Nanobody design against a Microbacterium HicB family antitoxin

Target, a HicB family antitoxin from Microbacterium sp.: MLVRVPIDHHNLYERKAEELGIPLGSWVTMQLAELYDLPIPEYIHEELAAAEQRRRADESRQELPMPRTA

Starting nanobody: QVQLQESGGGLVQAGDSLRLSCTTSGSTYSVNATGWFRQAPGEEREFGASINILGRTNYADSVKGRFTISRDNAKNTVYLQMNSLKAEDTAVYYCAAGSRLTGTRIERYQYWGQGTQVTVSS

Folding the sequences together gives this model.
Amino acid sequence: MLVRVPIDHHNLYERKAEELGIPLGSWVTMQLAELYDLPIPEYIHEELAAAEQRRRADESRQELPMPRTA
Amino acid sequence: QVQLQESGGGLVQAGDSLRLSCTTSGSTYSVNATGWFRQAPGEEREFGASINILGRTNYADSVKGRFTISRDNAKNTVYLQMNSLKAEDTAVYYCAAGSRLTGTRIERYQYWGQGTQVTVSS
Repeated sequence: MLVRVPIDHHNLYERKAEELGIPLGSWVTMQLAELYDLPIPEYIHEELAAAEQRRRADESRQELPMPRTA
Repeated sequence: QVQLQESGGGLVQAGDSLRLSCTTSGSTYSVNATGWFRQAPGEEREFGASINILGRTNYADSVKGRFTISRDNAKNTVYLQMNSLKAEDTAVYYCAAGSRLTGTRIERYQYWGQGTQVTVSS
């Protein structure tokens, strides 16, 4: 499915999807699933799980800067 | 499997506040909504409040304006802040989790905690 939206709406949608760490299409799918009371597709659960793993890995790197003499 | 643990219940006076906590563990990536239900003695378990992974909240009319549901994803914890408590809020409060984003109906929740007692004396 291909849709046209105003650019400022598209920019908001992209930011919302980025906050969850999932593709824009997946974010839109979740909005419509909520609106029409549909189950969440399994691939979106996989995308959400992967996004959480990336967030935790990024936090670990930021929490582990070690002092160095070099 | 998903496990839910409630905490924060107790005995308080009318007008007091309490905050309930619900910590989720196990295979939590399939949990898309978390809610609080309550059951007074001799009554059916009824919806109180819910929050989903999109941040949308829902409240029963009887608690709207007094209760606030929130989520801390880093702690896998959902909170229910209960203000201006009344005697009719006395119930066992159950945390529940489900795979649908819409979450006011009890049938949408597949996983349940053991419940925590909230007693409001007048």

The target site comprises helical residues L20, W27, M30, Q31, A33, E34, E42, H45, E46, L48 and A49, and loop residues D37 through I40. Numbering is sequential along each chain, including the nanobody. All structures and binding changes here are computed, not measured. Each step swaps binder residues in the incumbent, the best design so far.

Step 1. What does L101V do in CDR3? Prediction: a loss. The leucine packs against target M30, E34 and I40, while the valine variant cannot be placed reliably. The shorter side chain may fill this spot less well in the starting design.

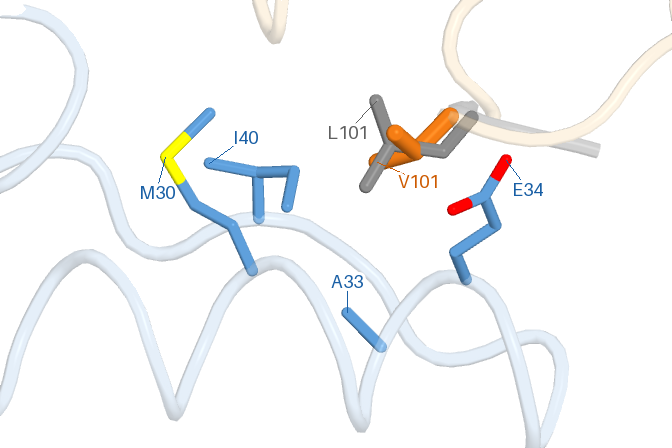
L101V near target M30, E34 and I40, with the old side chain gray, the new one orange and target residues blue. Dashes in these pictures mark polar contacts in a single prediction; the discussion ignores those that don't recur across predictions.

Step 2. How does T102Y fare in CDR3? Prediction: essentially no change. Threonine packs on target E34 and hydrogen-bonds to D37; tyrosine keeps the packing and bonds to Q31 and E34 instead. Binder R100 gains contacts with E34 as N52, L54 and R56 lose some, so the trades may cancel.

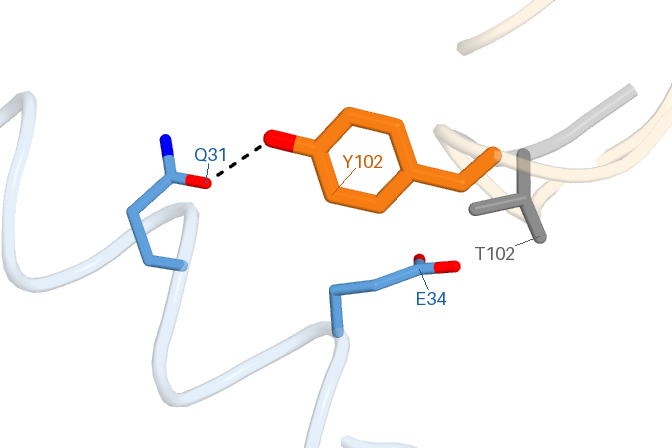
T102Y with target Q31 and E34, the old binder laid onto the new pose.

Step 3. What about S30G in CDR1 with R100S in CDR3? Prediction: the pair scores below the incumbent. Binder S30 has no steady contact, but R100 forms a salt bridge and hydrogen bond with target D37 and packs on L38 and P39. The variant's pose is uncertain; losing arginine's charge and reach is a plausible cause.

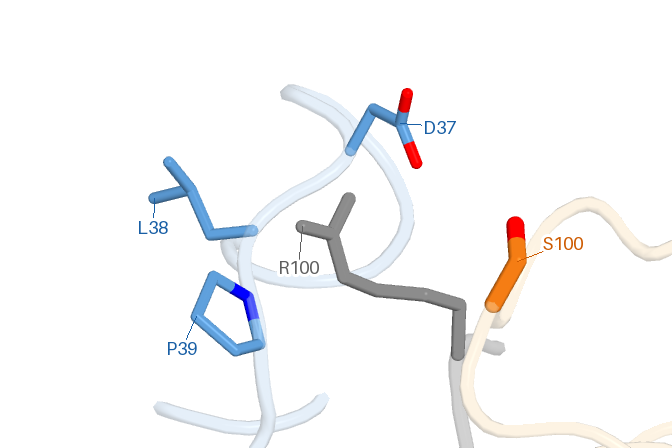
R100S near target D37, L38 and P39, the variant laid onto the earlier pose.

Step 4. What follows from T102S and R108D in CDR3? Prediction: a loss, with no dependable pose. Both original residues engage target D37, by hydrogen bond and salt bridge respectively. Aspartate may repel that acid, though serine's missing methyl could also matter.

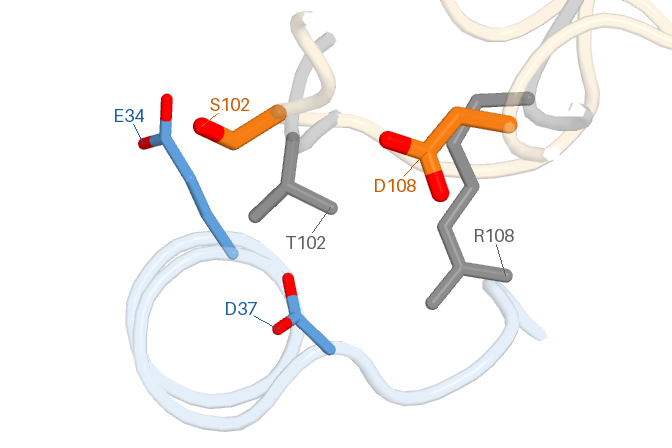
T102S and R108D with target E34 and D37.

Step 5. How do Y29F in CDR1 and R56G in CDR2 compare? Prediction: they score below the incumbent. Binder Y29 packs on target A49, and R56 packs and pairs its charge with E34. The variant sheds a hydroxyl and a whole charged side chain, and its placement is too doubtful to assign blame.

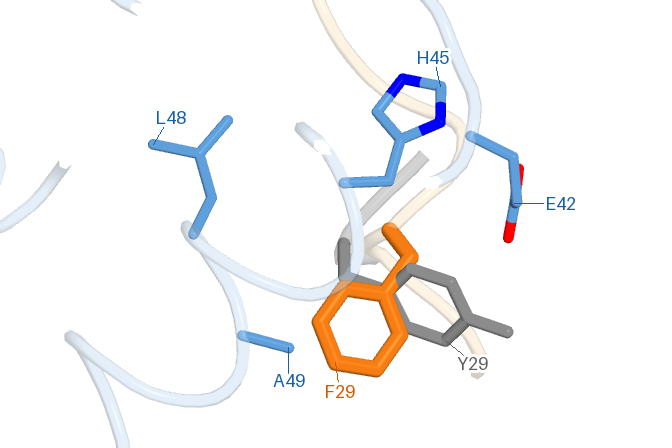
Y29F near target E42, H45, L48 and A49, the variant laid onto the earlier pose.

Step 6. What happens with T102L and R108K? Prediction: a large gain, making this the incumbent. Leucine gives up threonine's hydrogen bond and only grazes target E34 and D37, while lysine preserves the salt bridge to D37. Binder R105 also pairs with D37, and Y29 bonds to target E42. These indirect additions may help, but neither swap can be credited alone.

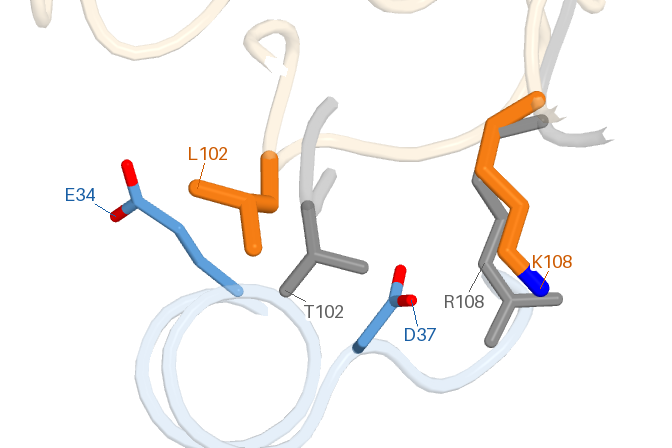
T102L and R108K with target E34 and D37.

Step 7. Can lysine stand in for arginine in R100K? Prediction: a large loss. The arginine grips target D37 and lies against L38 and P39; with lysine, no clear pose emerges. Charge alone seems insufficient, perhaps because arginine's flat tip offers more packing and hydrogen-bonding options.

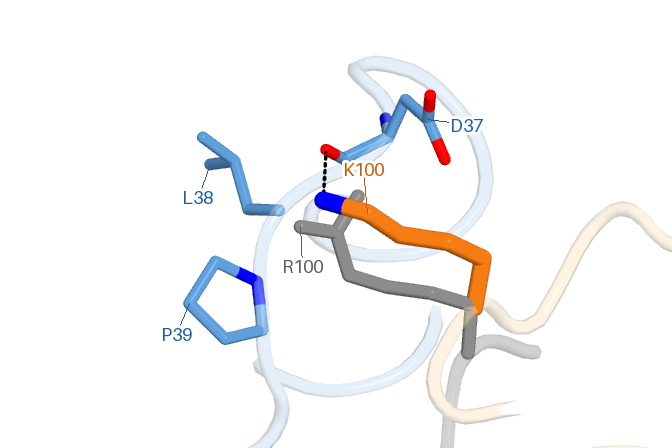
R100K with target D37, L38 and P39.

Step 8. What does N32L bring to CDR1? Prediction: a gain, and the swap is kept. Asparagine's hydrogen bond to target H45 gives way to leucine packing on I40 and H45, and binder I53 now meets L48. This partly hydrophobic patch appears to suit a nonpolar side chain.

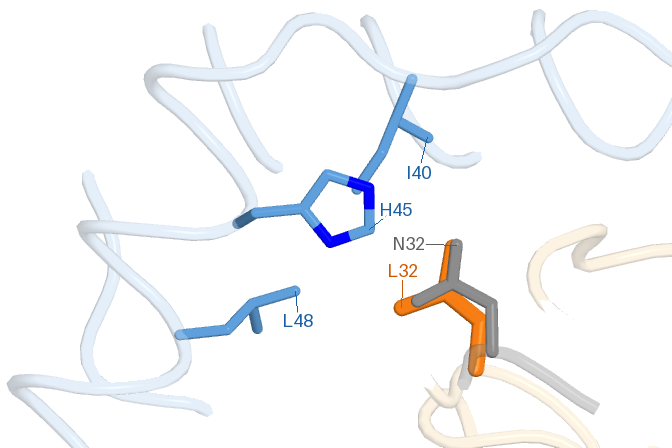
N32L with target I40, H45 and L48.

Step 9. And L32W at the same position? Prediction: it scores far below the incumbent. Tryptophan adds target M30 and L48 to leucine's contacts, but binder I53 loses L48, and Y29 loses its bond to E42 and packing on E46. The bulky ring probably disturbs its neighbors.

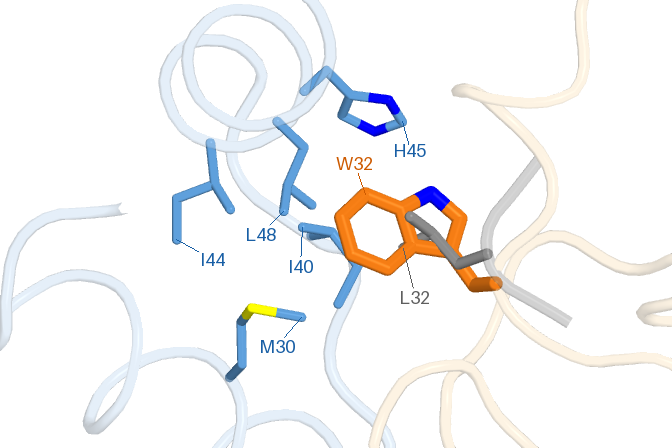
L32W with target M30, I40, H45 and L48.

Step 10. Does R105K matter in CDR3? Prediction: the score holds about level, so the incumbent stays. Here the arginine only brushes target D37, and lysine finds no lasting partner, suggesting little is at stake.

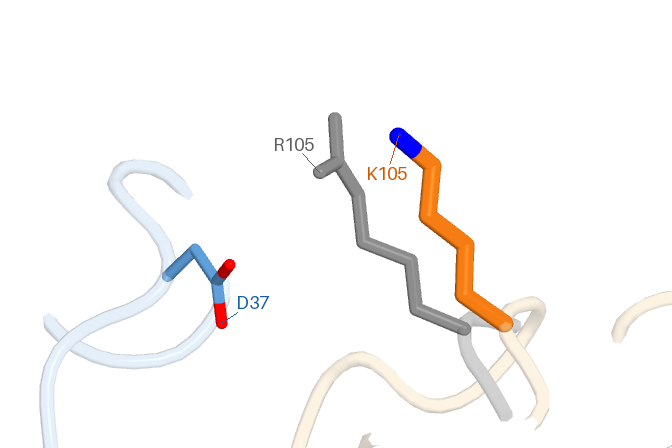
R105K with target D37.

Step 11. What comes of S30Y with R100N? Prediction: roughly a tie, and neither is kept. Where serine skims target H45, tyrosine packs on H45 and E42 and hydrogen-bonds to E42. Asparagine still bonds to target D37 but lacks arginine's salt bridge and packing. The CDR1 additions may offset the CDR3 losses.

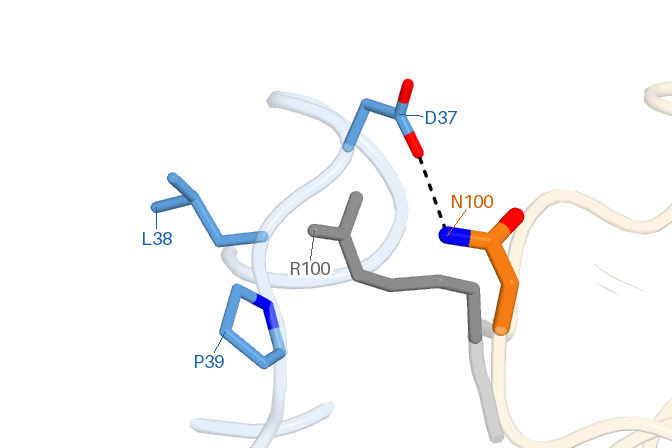
R100N with target D37, L38 and P39.

Step 12. Where do Y29F and L102S lead? Prediction: to a large loss. Tyrosine hydrogen-bonds to target E42 and the E46 backbone and packs along that helix; phenylalanine retains only A49. Serine trades leucine's packing on target D37 for a hydrogen bond and contact with E34. The missing tyrosine hydroxyl is a likely contributor, though it is not isolated.

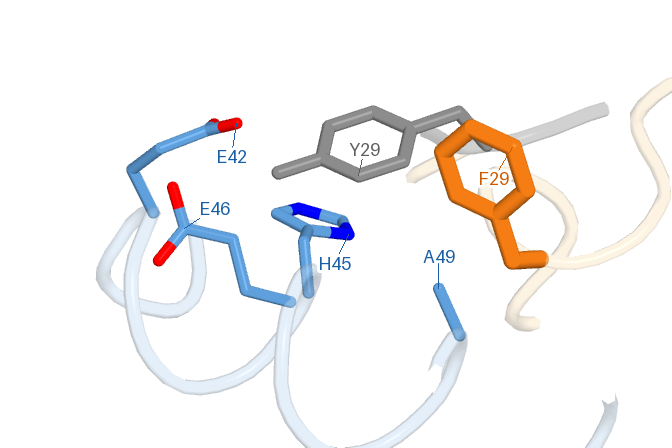
Y29F with target E42, H45, E46 and A49.

Step 13. How do S30G and L101V fare together? Prediction: they score above the incumbent and replace it. Glycine, like serine, hardly reaches target H45. Valine keeps E34 but loses M30, while binder L102 gains packing on E34 and Y29 sheds some of its own. The contacts do not explain the gain. Both swaps appeared in earlier predicted losses, so their surroundings seem to matter.

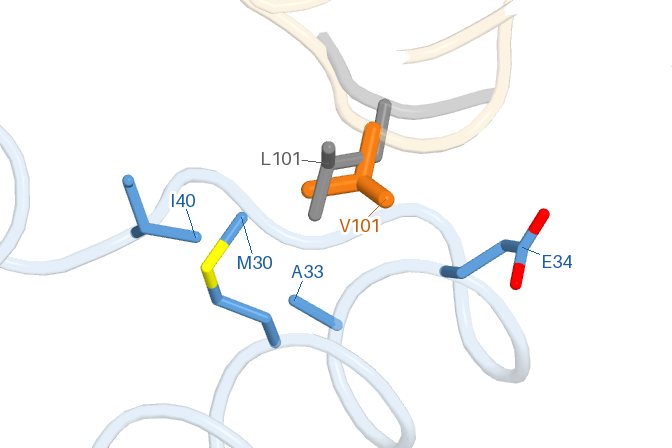
L101V with target M30, E34 and I40.

Step 14. What about N58K in CDR2 with L102F? Prediction: a large loss. Binder position 58 goes from faint contact with target E34 to nothing steady. Phenylalanine keeps leucine's packing on E34 but loses D37. The ring may fit poorly, although tyrosine was tolerated here earlier and the lysine could be responsible.

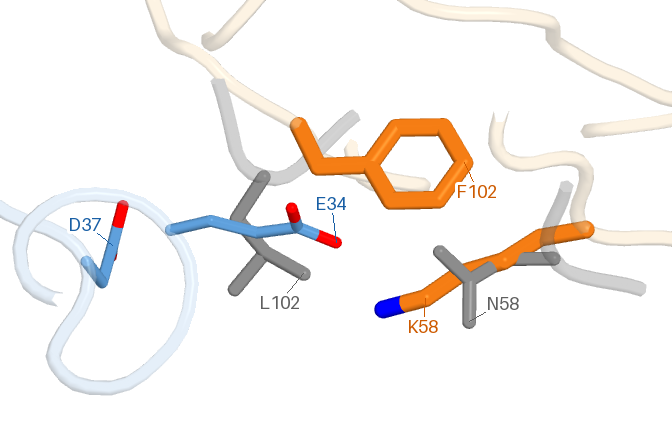
L102F and N58K with target E34 and D37.

Step 15. What do L54N in CDR2 and S99K in CDR3 do? Prediction: the pair scores below the incumbent. Asparagine keeps leucine's contact with target M30 and adds hydrogen bonds to Q31, E34 and the M30 backbone. Lysine loses serine's slight touch on target H45, and binder K108 takes over from R105 at D37. The new bonds may not repay the cost of burying a polar group.

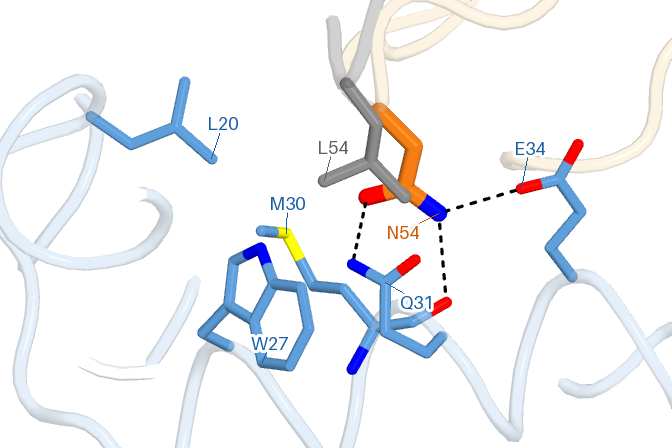
L54N with target M30, Q31 and E34.

Step 16. What results from G30D with L54I? Prediction: a large loss, with the pose left unresolved. Beforehand, binder G30 grazes target H45 and L54 rests on M30. Aspartate brings negative charge toward an acidic helix, and isoleucine branches closer to the backbone; either could hurt.

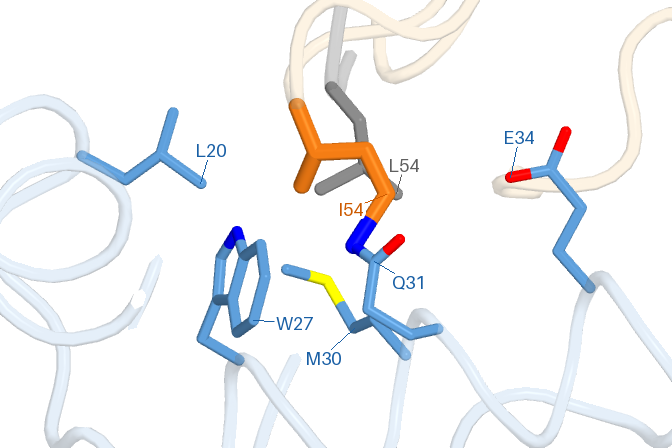
L54I with target M30, Q31 and E34.

The best design comes from step 13 and carries S30G, N32L, L101V, T102L and R108K. It shows a large predicted gain over the start, with a confidently modelled interface.

Final nanobody: QVQLQESGGGLVQAGDSLRLSCTTSGSTYGVLATGWFRQAPGEEREFGASINILGRTNYADSVKGRFTISRDNAKNTVYLQMNSLKAEDTAVYYCAAGSRVLGTRIEKYQYWGQGTQVTVSS

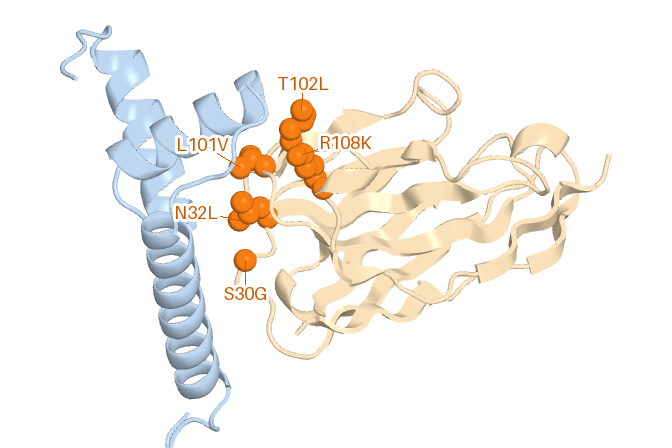
The final complex, target pale blue and binder pale orange, with side chains that differ from the start as orange spheres.

What does this target want from a binder? The predictions favor positive and polar partners for its acids, with medium-sized nonpolar residues alongside. Binder R100 and R105 pair with target D37, with R100 also covering L38 and P39, though R105 looks more replaceable. Binder R56 and N52 engage target E34, and Y29 bonds to E42 while packing on H45 and A49.

For nonpolar packing, the predictions favor binder L32 against target I40 and H45, with I53 on L48, L54 on M30, and V101 and L102 beside E34. The valine is favored only in the later design, together with G30.

The clearest swaps to avoid are lysine at binder position 100 and tryptophan at 32. Removing the Y29 hydroxyl, replacing L54 and adding aspartate at 30 or 108 also accompany predicted losses, though always alongside another swap. More contacts do not by themselves bring a predicted gain.